The target is a DUF4268 domain-containing protein from Chryseobacterium.

Target sequence: MSYKFKKISYSAPNIEPLWQYGVEVSDKTISALEHIESWSWTSEEVQNMLDEINSITNKDFEYSVEVGHLLIVADKEETHLFNLLNREQKKADIIWSTEKFVQFLKDFKDFLQKNGR

Starting antibody Fv, with heavy (HC) and light (LC) chains each numbered sequentially: VH: DVQLQESGPSLVKPSQTLSLTCSVTGDSINRYAWSWIRKFPGNRLEYMGFVANGGRTGYNPSLKSRISITRDTSKNQYYLDLNSVTTEDTATYYCANGLLDYWGQGTLVTVSA VL: DIVLTQSPATLSVTPGNSVSLSCRASQSVGKRLHWYQQKSHESPRLLIKYATTRDSGIPSRFSGSGSGTDFTLSINSVETEDFGMYFCQQSVQKNLTFGGGTKLEIK

Every structure here is computed, and every verdict on binding is a prediction from a modeled interface, not a measurement.

We begin with HC R56W/Y102L. HC Arg56 rests on the target's Tyr63 and hydrogen-bonds to its Ser64 backbone, while HC Tyr102 lies against target Arg87. This candidate is expected to be a weaker binder, so we keep the starting design. No reliable pose emerges, and we cannot tell which mutation is responsible.

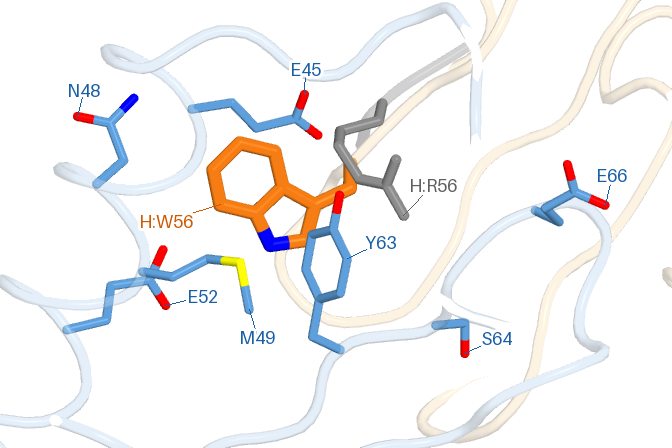
HC R56W near target Tyr63 and Ser64, with the old side chain gray, the new one orange and target residues blue. These views use one predicted model apiece and draw its polar contacts as dashes; the text follows the consensus of the predictions, so the two can differ.

Now take LC Y50I. The tyrosine hydrogen-bonds to target His35 and touches Leu85. The prediction is a stronger binder, and it becomes the current lead. Isoleucine gives up the hydrogen bond but keeps Leu85, while LC Arg32 leaves target Glu66 and meets His69. A compact aliphatic side chain may simply sit better against that leucine.

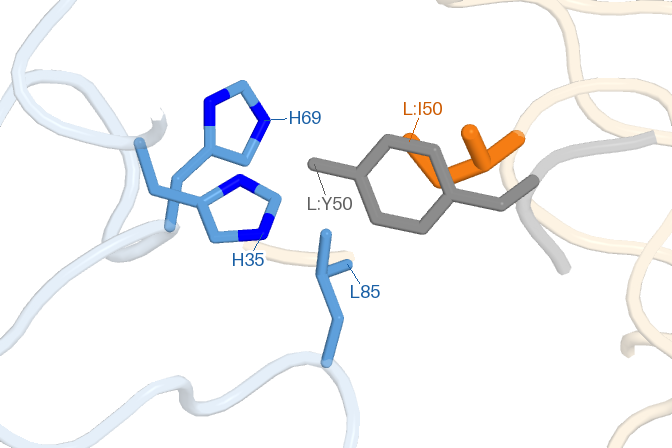
LC Y50I with target His35, His69 and Leu85.

HC L99A changes a leucine in CDR-H3 that nestles among the target's Val67, Gly68, His69, Leu84 and Leu85. We expect a far weaker binder and discard it. The complex cannot be modeled with confidence, plausibly because a methyl group leaves this largely hydrophobic patch unfilled.

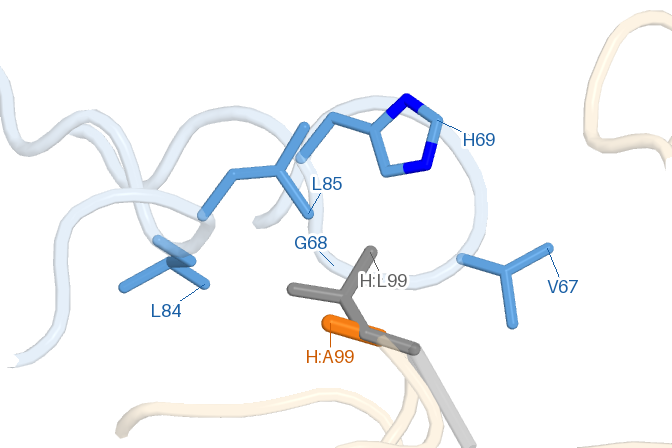
HC L99A with target Val67, Gly68, His69, Leu84 and Leu85.

HC L99D replaces the same leucine, on the same patch, with an acid. It is expected to be a weaker binder than the current lead. Aspartate hydrogen-bonds to target His69 and forms a salt bridge with Arg87, but loses both target leucines, and several LC contacts go too. Polar bonds apparently cannot repay the lost hydrophobic packing.

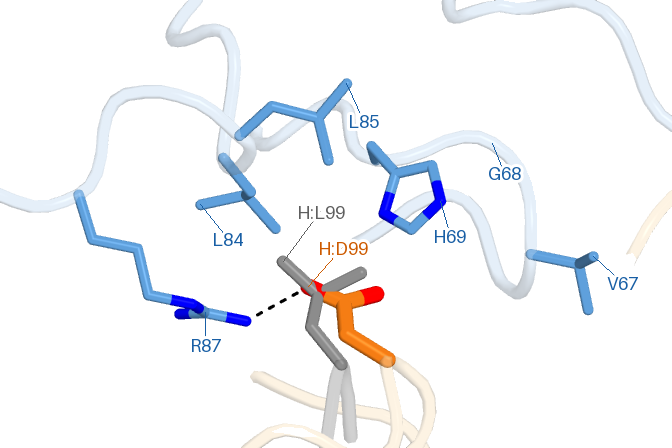
HC L99D with target His69, Leu84, Leu85 and Arg87.

Next comes HC D101N with LC R32S. HC Asp101 pairs with target Arg87, and LC Arg32 now pairs with Glu37 and touches His69. A weaker binder is predicted, and the current lead stands. There is no trustworthy pose to inspect, though removing both salt bridges at once could be the cost.

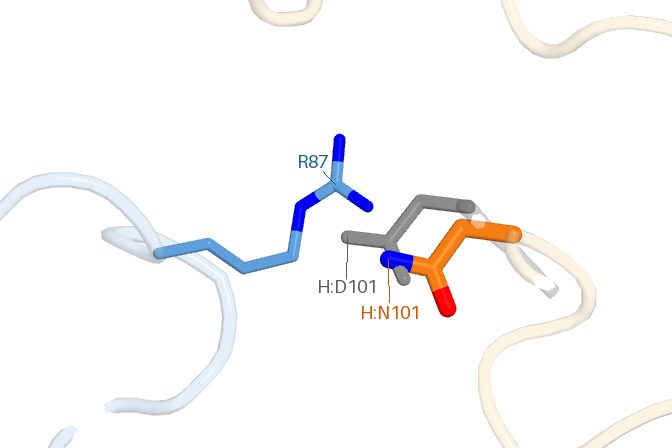
HC D101N beside target Arg87.

In LC S28D, the original serine leans on target Tyr10 and hydrogen-bonds to its backbone. Expected binding is about the same, so we keep serine. Aspartate only grazes Tyr10, which suggests the serine's contacts contribute little.

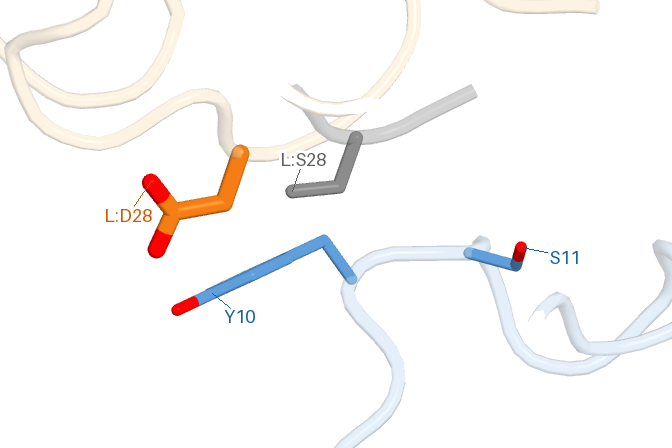
LC S28D with target Tyr10 and Ser11.

Consider HC G54R/D101L. HC Gly54 has no lasting contact, and HC Asp101 holds its salt bridge to target Arg87. This one is expected to be a stronger binder, and both mutations enter the current lead. The new arginine pairs with target Glu52 and bonds to the Glu62 backbone. The leucine lies against Leu85 and Arg87, with its backbone bonding to the latter. Added charge pairing and hydrophobic cover probably outweigh the lost bridge, though we cannot divide the credit.

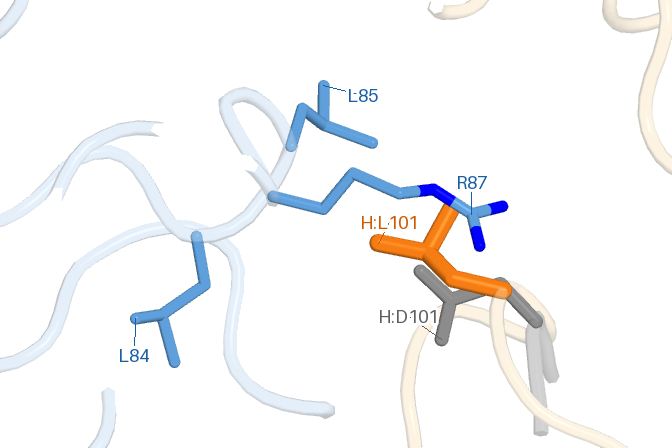
HC D101L with target Leu84, Leu85 and Arg87.

The next candidate joins HC L99F/L101R to LC S91T. HC Leu99 sits on target Gly68, His69, Leu84 and Leu85, HC Leu101 covers Leu85 and Arg87, and LC Ser91 brushes His69. We expect a weaker binder and keep none of them. Phenylalanine retains the leucines but not His69, which threonine now contacts. Arginine pairs with target Glu88 but abandons Leu85 and Arg87, and LC Asp55 loses its bridge to Arg87. Disruption around Arg87 may be the problem.

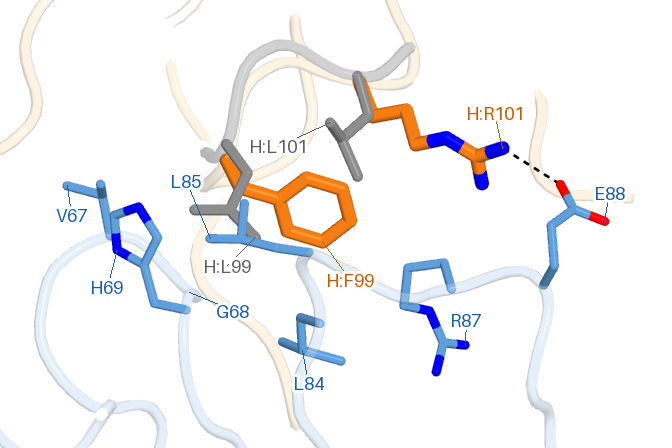
HC L99F/L101R with target Leu84, Leu85, Arg87 and Glu88.

What about LC R32I/S56R? LC Arg32 hydrogen-bonds to the target's Glu37 backbone, and LC Ser56 to Glu88. The candidate is expected to be a weaker binder and is dropped. Isoleucine scarcely reaches target His69, and the new arginine lies against Glu88 and Arg87. Both hydrogen bonds are gone, and the neighboring positive charges probably repel.

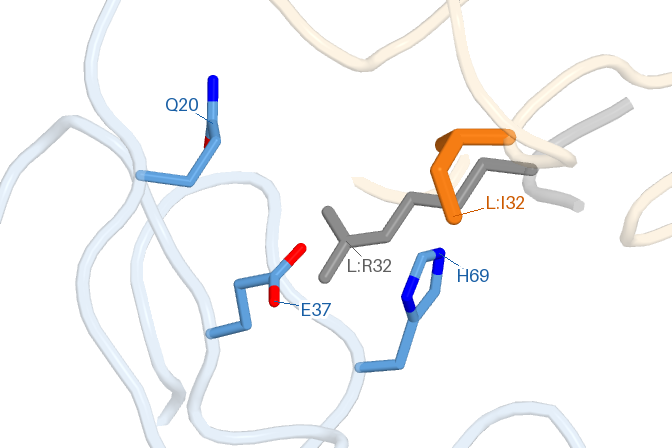
LC R32I with target Glu37 and His69.

We turn to LC S28G/V92I/Q93L. LC Ser28 now only skims target Tyr10, LC Val92 skims Gln20 and Trp39, and LC Gln93 rests on Leu18. Here we expect a stronger binder, our new current lead. The glycine backbone bonds to target Ser11, isoleucine settles against Tyr10, Leu18 and Gln20, and leucine spans Leu18 and Trp39. Together they seem to cover this hydrophobic surface more fully.

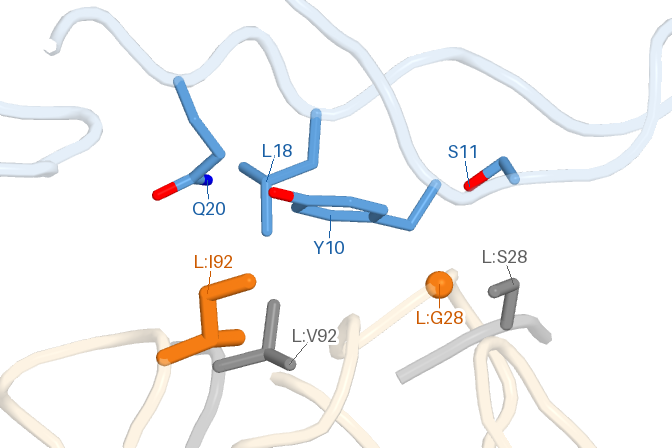
LC V92I and S28G with target Tyr10, Ser11, Leu18 and Gln20.

Now pair HC R31I with LC R32W. HC Arg31 forms a salt bridge with target Glu62, touches Leu71 and Val73, and bonds through its backbone to Ser64. LC Arg32 still bonds to the Glu37 backbone. A stronger binder is predicted, and we carry both forward. Isoleucine touches only Ser64, but tryptophan lies against target Tyr10, His35, Glu37 and His69, hydrogen-bonding to Tyr10 and Glu37. Its broad ring may fill space that serine and isoleucine could not. However, the pose also shifts, with HC Ala33 moving from target Val67 to Glu66, so the cause is uncertain.

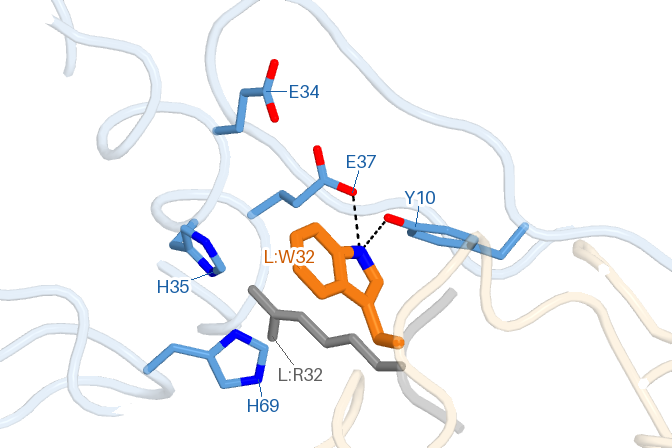
LC R32W with target Tyr10, His35, Glu37 and His69.

HC R54E comes with LC D55G. HC Arg54 pairs with target Glu52 and touches Tyr63, while LC Asp55 pairs with Arg87. The result is expected to be a far weaker binder, and we reject it. Neither replacement holds a contact, and the pose moves. Both salt bridges vanish, and target Glu52 probably repels the new glutamate.

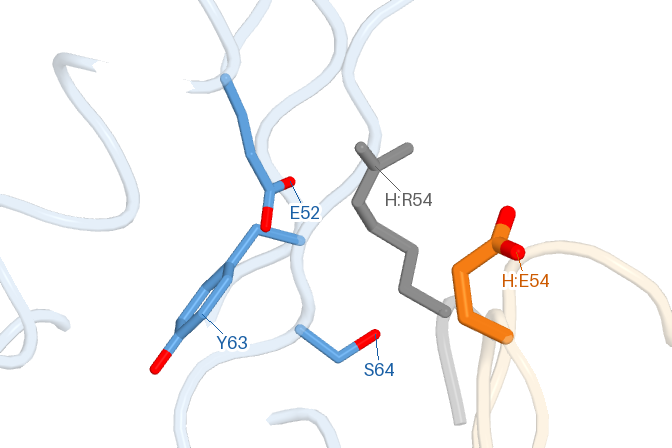
HC R54E with target Glu52, Tyr63 and Ser64.

Then we have HC G55R with LC G30Y. HC Gly55 makes no consistent contact, and LC Gly30 just brushes target Tyr10. We expect a stronger binder, which takes over as the current lead. Tyrosine sits against Tyr10 and hydrogen-bonds to Glu34, while LC Ile2 and Gln27 gain contacts with target Leu18 and Glu16, respectively. The arginine finds no stable partner, so tyrosine is the likelier contributor, though it is never tested alone.

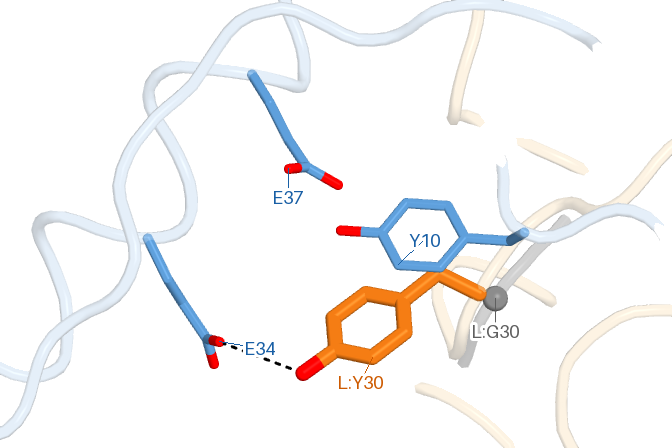
LC G30Y with target Tyr10, Glu34 and Glu37.

In LC Q27S/D55Y/S56N, LC Gln27 starts out bonded to the target's Glu16 backbone and touching Leu18. LC Asp55 pairs with Arg87, and LC Ser56 has no regular partner. This is expected to be a weaker binder, so the current lead stays. Serine keeps only Leu18, tyrosine grazes Glu88, and asparagine engages nothing. HC Asp27 picks up target Arg87, but that apparently does not offset the lost bonds.

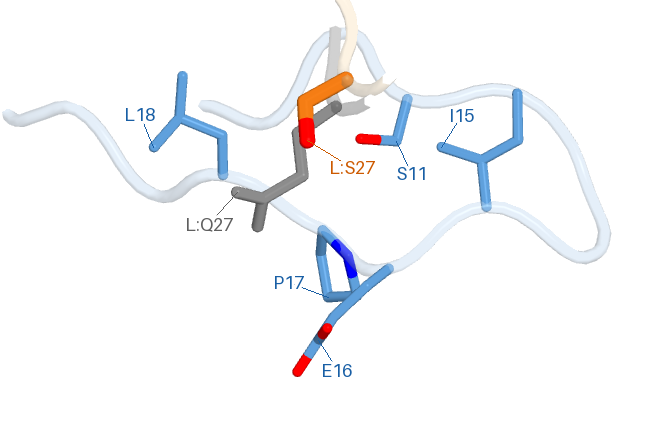
LC Q27S with target Glu16 and Leu18.

Take HC L99Y with LC G28R. HC Leu99 contacts target His69, Leu84 and Leu85, and the LC Gly28 backbone bonds to Ser11. A far weaker binder is predicted, and we keep neither mutation. Tyrosine touches the same residues as leucine. Arginine moves onto target Tyr10, and the LC Ile2 and Gln27 contacts around Glu16 and Leu18 disappear. Crowding or a displaced CDR-L1 may be involved, but the contacts do not explain so large a drop.

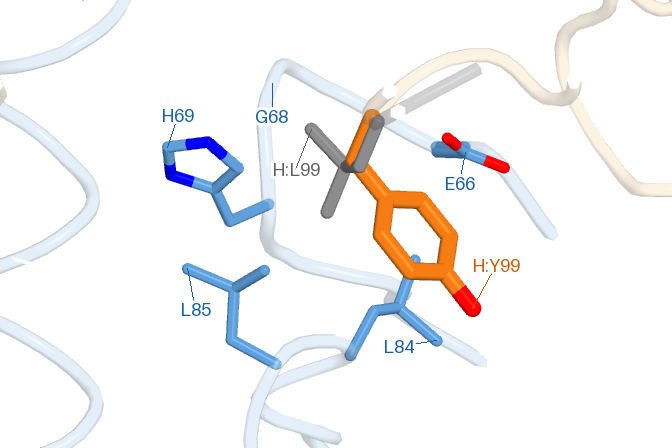
HC L99Y with target His69, Leu84 and Leu85.

The best design overall therefore carries HC R31I/G54R/G55R/D101L and LC S28G/G30Y/R32W/Y50I/V92I/Q93L. It is expected to be a far stronger binder than the start, and its interface is modeled with confidence.

Final sequence: VH: DVQLQESGPSLVKPSQTLSLTCSVTGDSINIYAWSWIRKFPGNRLEYMGFVANRRRTGYNPSLKSRISITRDTSKNQYYLDLNSVTTEDTATYYCANGLLLYWGQGTLVTVSA VL: DIVLTQSPATLSVTPGNSVSLSCRASQGVYKWLHWYQQKSHESPRLLIKIATTRDSGIPSRFSGSGSGTDFTLSINSVETEDFGMYFCQQSILKNLTFGGGTKLEIK

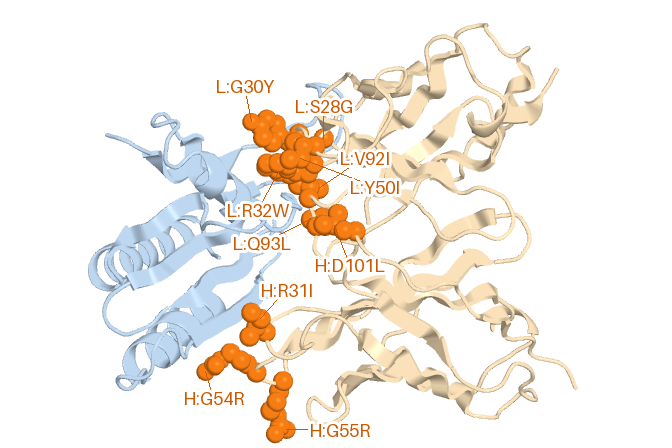
The whole final complex, with the target pale blue, the binder pale orange and side chains that differ from the start as orange spheres.

So what does this target want? The predictions favor aliphatic side chains around its His69, Leu84 and Leu85: leucine at HC 99, supported by HC Leu101 and LC Ile50. They favor aromatics that can hydrogen-bond, LC Tyr30 and Trp32, across the target's Tyr10, Glu34, His35 and Glu37. Nearby, they favor LC Ile92 and Leu93 toward target Gln20 and Leu18, with glycine at LC 28. Complementary charges complete the interface, with HC Arg54 facing target Glu52 and LC Asp55 facing Arg87, while HC Asn53 and Arg56 bond to the target backbone at Ser64 and Glu66.

The predictions argue against shrinking or charging HC Leu99, and aromatics there fare poorly too, though only in combinations. They also discourage placing like charges beside target Glu52 or Arg87. Most of these preferences come from grouped mutations, so only LC Ile50 and HC Leu99 have their predicted advantage shown in isolation.